Biochemist: The target is an excisionase from Pseudomonadota, possibly a single domain of it: MDDCDMRARVARQTNPFLTMKQAAFHLGLSLRSFQRLQAAGTGPRGRRHGRSWRFHIDDIEAWSRDSGTGGDHD

The starting binder is a nanobody, numbered sequentially along its chain: QVQLVESGGGLVQAGGSLRLSCAASRRTEEIYAMAWFRQAPGKEREFVAKIRWSNGSTTYGDSVKGRFTISRDKGKNTVYLQMDSLKPEDTAVYYCAALGLDYSSGDSEFKDYWGQGTQVTVSS

Predicted structure:
Amino acid sequence: MDDCDMRARVARQTNPFLTMKQAAFHLGLSLRSFQRLQAAGTGPRGRRHGRSWRFHIDDIEAWSRDSGTGGDHD
Amino acid sequence: QVQLVESGGGLVQAGGSLRLSCAASRRTEEIYAMAWFRQAPGKEREFVAKIRWSNGSTTYGDSVKGRFTISRDKGKNTVYLQMDSLKPEDTAVYYCAALGLDYSSGDSEFKDYWGQGTQVTVSS
């Protein structure tokens, strides 16, 4: 297991949330494309933190596997 | 804190090639992934390519698949973008970006870092 993978596991256990911009980054999408998925109700599950959206990294990765779009299964 | 230093941009004729480099320096965080984005005048920033740092998995934007290749050298903390078969529509400012984990402030959290951008101009 790579040190980066270990630290990603630690992040998931402590504060595993991405901002909308970071979620788009992780999925290989423009912010606009990610926002269109969210507006259509077809994107990853998010949570409201005040007026901003946060996305749990596990939800981002699960959505990527299920959808086959924006995924990193190269 | 991660600092990103881009190089390799310039002017090239259509059908030509360029190789962009982006070195990550001053590493107080672990790099989770690195990516290239681009922005042409009057357009939204567009995803170009991403590489997962740990395992080298790559993802490409549809407009560049088959022409561009992202790679990394972990020993140099450097990501590369090989751009082949360049077209005038590839003209843009290319931004290097990194997604990192920051442990220095107590809680682990993801942070994104961006380079200043490098101009790529493809003439016909």

How does it sit?

Structural biologist: It has no reliably defined position on the target. All structures and binding changes here are computed, and none has been checked by measurement.

Biochemist: What do R52E in CDR2 and S108P and F110W in CDR3 do?

Structural biologist: Together they are predicted to improve binding greatly, and this variant becomes the incumbent. A defined pose appears. Trp110 lies against target Arg12, Leu18 and Ile57, hydrogen-bonds to the backbone of Asn15, and bonds to Gln22 through its own backbone. Pro108 rests on target Ala11 and Thr14, with a backbone hydrogen bond to Asn15. Glu52 makes no lasting contact. A larger ring and a stiffer loop may both help, but the credit cannot be divided.

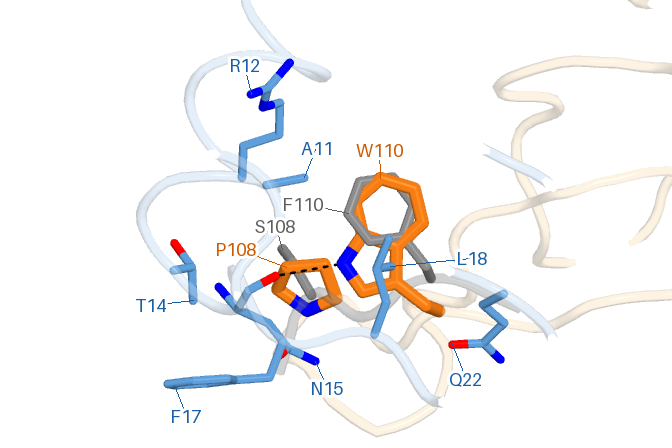
F110W and S108P near target Arg12, Asn15 and Leu18, with old side chains gray, new ones orange and target residues blue. Each close-up shows one of several predicted models, with close polar atoms joined by dashes; the text goes by what most predictions agree on, which may be fewer bonds.

Biochemist: And A33S, in CDR1?

Structural biologist: It is computed to be favorable and joins the incumbent. Serine only grazes target Phe25, as alanine does, but binder Lys50 gains packing against target His26. Any benefit is probably indirect.

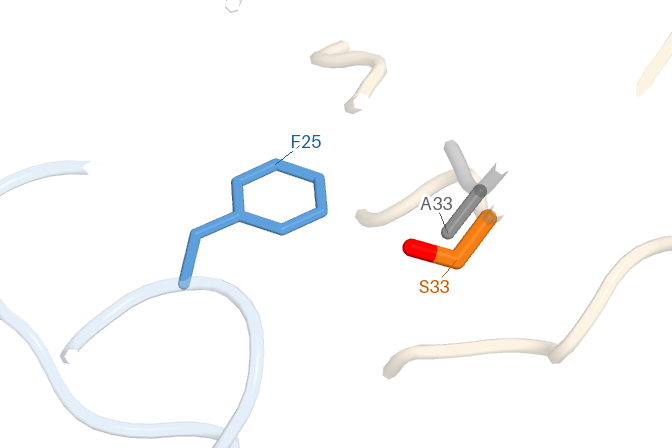
A33S beside target Phe25.

Biochemist: What about E30I in CDR1 with L101V and D112L in CDR3?

Structural biologist: That set is predicted to impair binding severely, and the pose becomes uncertain. In the incumbent, Glu30 forms a salt bridge with target Arg7, Leu101 contacts target Ala11, and Asp112 pairs with target Lys21 while hydrogen-bonding to Gln22. The variant removes both charges and shortens the leucine, so the cause is unresolved.

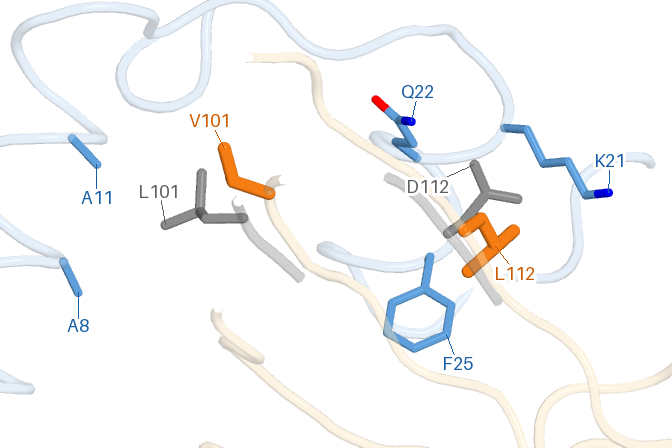
D112L and L101V overlaid on the earlier pose, near target Ala11, Lys21 and Gln22.

Biochemist: How do S33R, T58E in CDR2 and A97I in CDR3 fare?

Structural biologist: They are computed to be highly unfavorable, leaving no dependable pose. In the incumbent, Ala97 sits against target Phe25, Ser33 brushes the same ring, and Thr58 just reaches target Asp72. Bulk could crowd the ring, and glutamate could repel the aspartate.

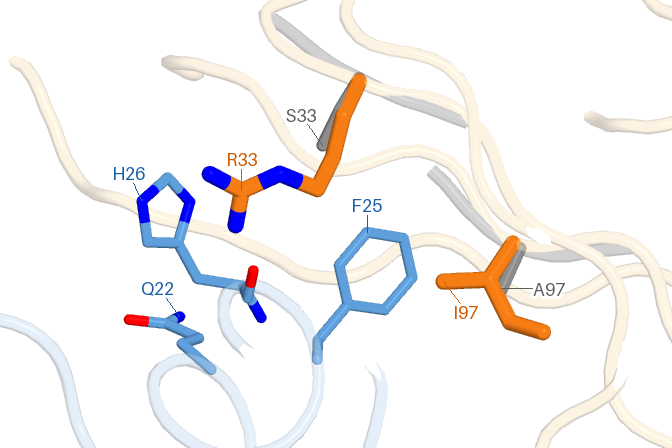
S33R and A97I placed on the earlier pose, with target Gln22, Phe25 and His26.

Biochemist: Suppose CDR2 takes K50T, S54N and T58Y.

Structural biologist: The prediction is a sharply destabilized complex with no settled arrangement. Lys50 normally lies along target Phe25 and His26 and hydrogen-bonds to the latter's backbone, a reach threonine lacks. Ser54 and Thr58 only skim target Asp5 and Asp72, respectively, so I suspect the lysine's loss, though it is not isolated.

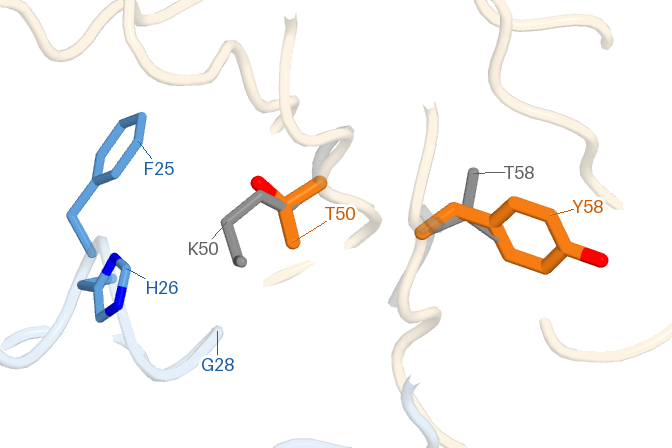
K50T and T58Y superimposed on the earlier pose, near target Phe25, His26 and Gly28.

Biochemist: And A97L, L99D and D112E, all in CDR3?

Structural biologist: Binding is predicted to be badly impaired, and the pose is lost. Leu99 covers target Gln22 and Phe25 in the incumbent, so aspartate would put a charge beside the ring. Leucine may overfill the space at Ala97, and glutamate may overshoot Asp112's pairing with target Lys21. Any of these could contribute.

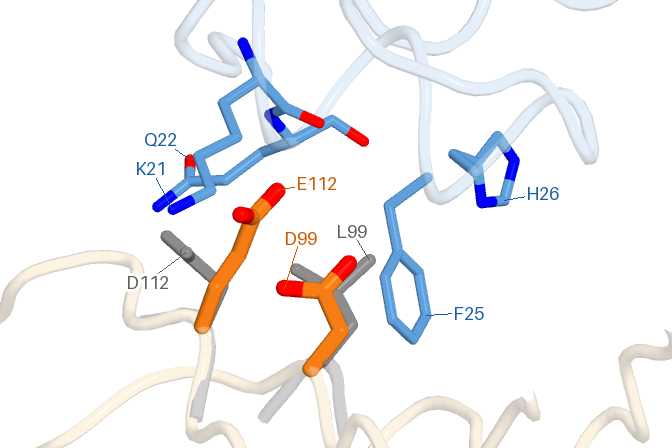
L99D and D112E set on the earlier pose, with target Lys21, Gln22 and Phe25.

Biochemist: What does W110D do alone?

Structural biologist: It is predicted to destabilize the complex drastically, with no clear pose remaining. Aspartate cannot reproduce the indole's broad contact with target Arg12, Leu18 and Ile57, or donate a side-chain hydrogen bond to the Asn15 backbone. Despite the arginine, this patch seems to need a large hydrophobic surface.

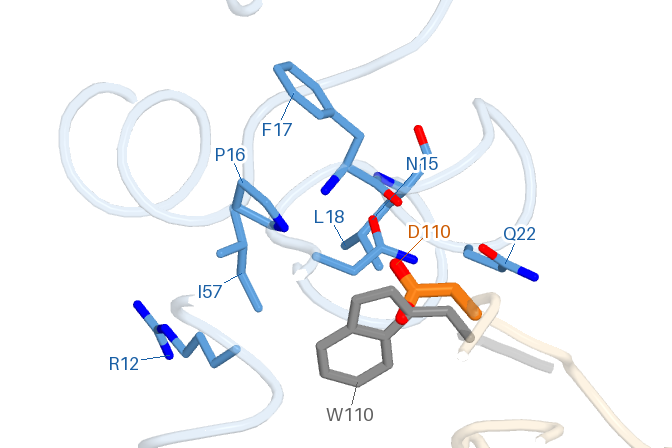
W110D overlaid on the earlier pose, among target Arg12, Asn15, Leu18 and Ile57.

Biochemist: How about S33D with A98V and P108F in CDR3?

Structural biologist: This variant is computed to be very unfavorable, and its placement is unreliable. Ser33 and Ala98 both border target Phe25, where charge or bulk may fit poorly. Replacing Pro108 also frees the backbone and brings a large ring to its seat on target Ala11 and Thr14. These effects cannot be separated.

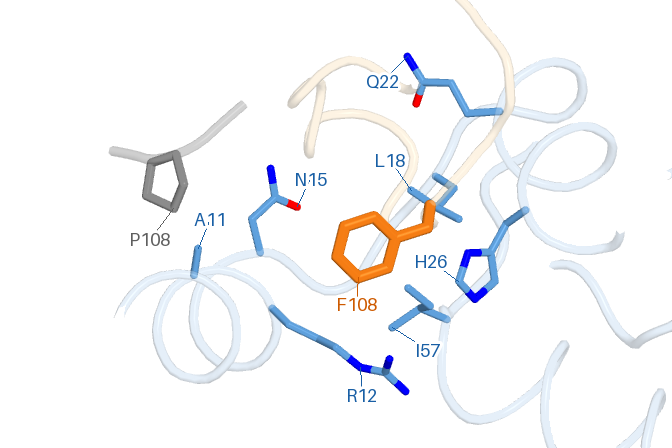
P108F placed on the earlier pose, with target Ala11, Arg12 and Asn15.

Biochemist: What happens with L101R?

Structural biologist: It is predicted to impair binding greatly, although a pose persists. Leucine contacts target Ala11, while arginine lies against both Ala11 and Asn15 and hydrogen-bonds to their backbones. However, binder Tyr32 loses its hydrogen bond to target Arg12, Trp110 its packing on that arginine, and Lys50 its packing on target Phe25. The new contacts apparently come at the expense of more valuable ones.

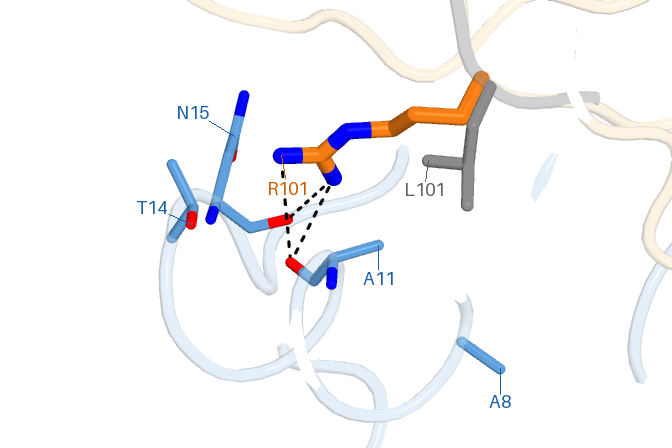
L101R near target Ala11, Thr14 and Asn15.

Biochemist: And S54H?

Structural biologist: It is computed to be about neutral, so the incumbent stands. Serine hardly reaches target Asp5, whereas histidine packs against Cys4 and Asp5 and hydrogen-bonds to the latter. The contacts do not explain why no gain follows.

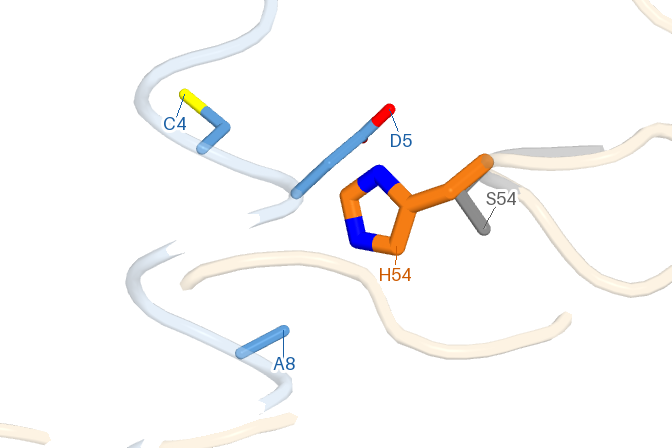
S54H beside target Cys4, Asp5 and Ala8.

Biochemist: What about E30I by itself?

Structural biologist: It is predicted to stabilize the complex and is carried into the incumbent. The salt bridge to target Arg7 gives way to packing on Arg7 and Ala8. Binder Ser54 also settles against target Asp5, and Asp112 against target Lys21. Covering this helix face may be worth more than an exposed ion pair. The earlier variant containing E30I therefore probably suffers from L101V, D112L or the combination.

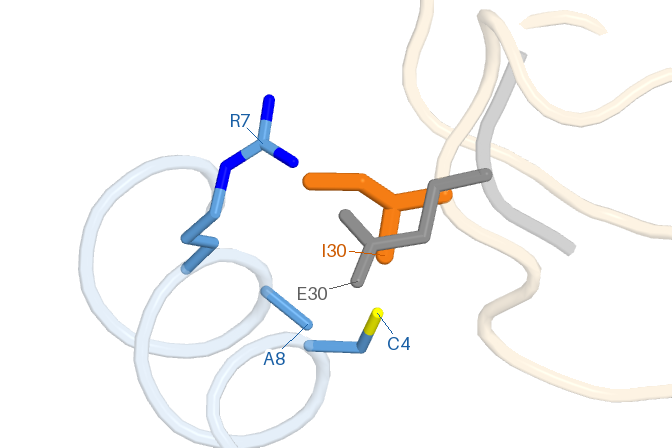
E30I with target Cys4, Arg7 and Ala8.

Biochemist: How does Y103R in CDR3 compare?

Structural biologist: Binding is predicted to be impaired. Tyrosine rests on target Ala11, but arginine merely grazes Val10. Binder Ile30 shifts from target Ala8 to Ala11, Pro108 loses Ala11, and framework Lys74 loses its salt bridge to target Asp5. New packing of binder Tyr32 on target His26 and Ser54 on target Cys4 apparently does not compensate.

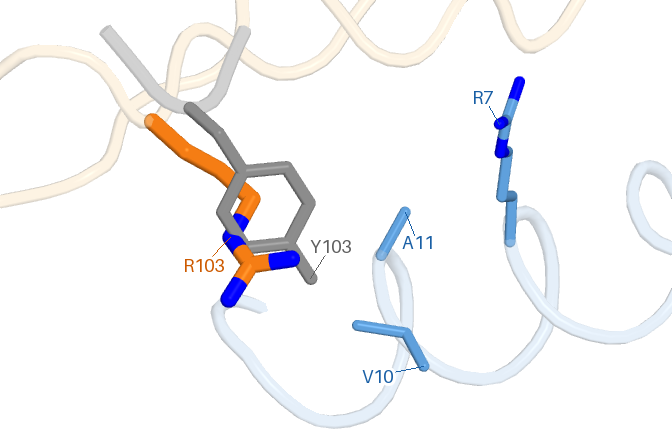
Y103R near target Arg7, Val10 and Ala11.

Biochemist: And S54Y and T59R in CDR2, with D112G?

Structural biologist: They are computed to be strongly unfavorable, with no trustworthy pose. Glycine removes the side chain with which Asp112 engages target Lys21 and Gln22. Tyrosine may also crowd target Asp5, where Ser54 now rests, while Thr59 has no steady contact to lose. Every variant altering Asp112 fares poorly in the predictions, but always with other mutations present.

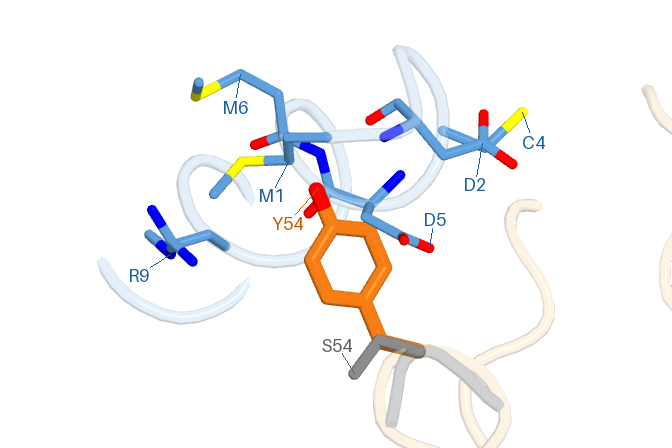
S54Y superimposed on the earlier pose, near target Asp2, Cys4 and Asp5.

Biochemist: What does A35V in CDR1 do?

Structural biologist: It is predicted to destabilize the complex severely, and the pose dissolves. Ala35 sits directly against target Phe25. Valine adds just two methyl groups, which suggests very little spare room there.

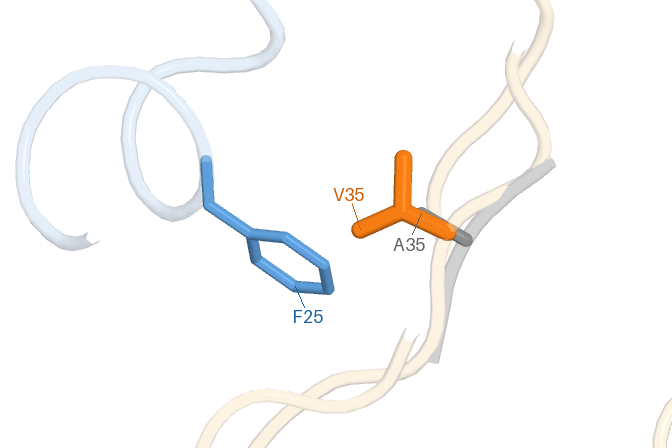
A35V set on the earlier pose, beside target Phe25.

Biochemist: And A35M with K50S and W110S?

Structural biologist: A large impairment of binding is predicted, again without a defined pose. Methionine adds bulk beside target Phe25. The serines give up Lys50's reach to target His26 and Trp110's cover of target Arg12, Leu18 and Ile57. This fits the single mutations at positions 35 and 110, without showing which loss dominates.

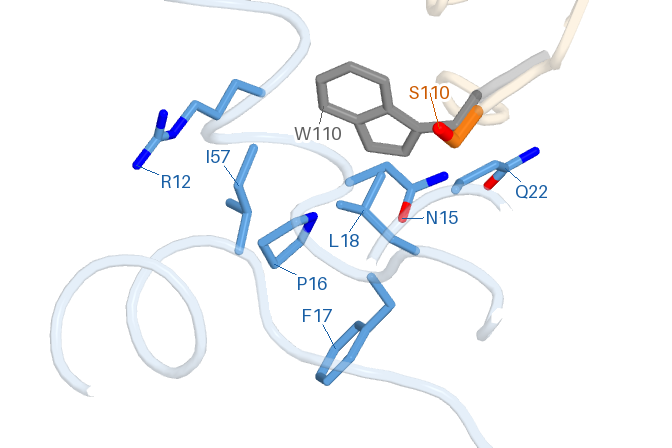
W110S overlaid on the earlier pose, with target Arg12, Leu18 and Ile57.

Biochemist: What about L99T?

Structural biologist: It is computed to be highly unfavorable, and no reliable pose remains. Shorter, more polar threonine probably cannot cover target Gln22 and Phe25 as leucine does. The earlier variant containing L99D is consistent with that need.

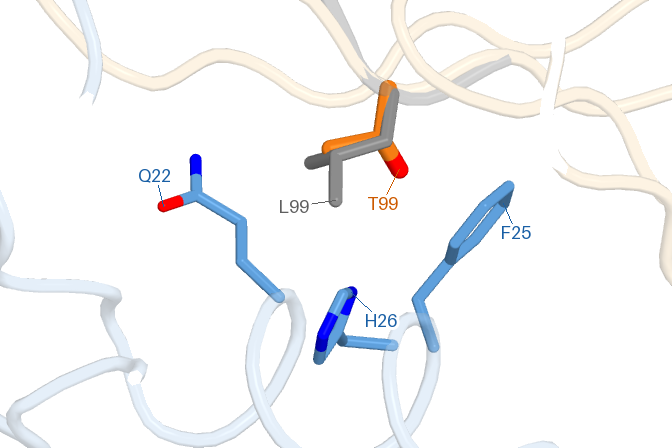
L99T placed on the earlier pose, with target Gln22, Phe25 and His26.

Biochemist: Which design comes out best overall?

Structural biologist: The incumbent carrying E30I, A33S, R52E, S108P and F110W. It has a confidently modelled interface and is predicted to bind far better than the starting design.

Its sequence is: QVQLVESGGGLVQAGGSLRLSCAASRRTEIIYSMAWFRQAPGKEREFVAKIEWSNGSTTYGDSVKGRFTISRDKGKNTVYLQMDSLKPEDTAVYYCAALGLDYSSGDPEWKDYWGQGTQVTVSS

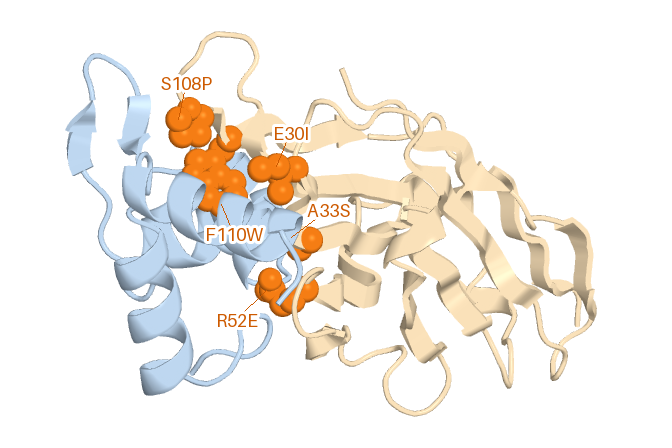
The final complex, with the target pale blue, the binder pale orange and side chains that differ from the start as orange spheres.

Biochemist: What does this target want from a binder?

Structural biologist: The predictions favor a close hydrophobic fit around target Phe25, with small Ala35 and Ala97 alongside Phe37, Leu99 and the long chain of Lys50. They favor tryptophan at binder position 110, against target Arg12, Leu18 and Ile57. Binder Ile30, Leu101, Tyr103 and Pro108 supply largely nonpolar cover for the target helix from Arg7 to Thr14.

Complementary charges accompany this packing: binder Asp112 with target Lys21, binder Lys74 with target Asp2 and Asp5, and binder Glu44 with target Arg36, though none is varied alone. The predictions argue against enlarging Ala35, making Leu99 or Trp110 small and polar, or putting arginine at 101 or 103, even where it adds hydrogen bonds.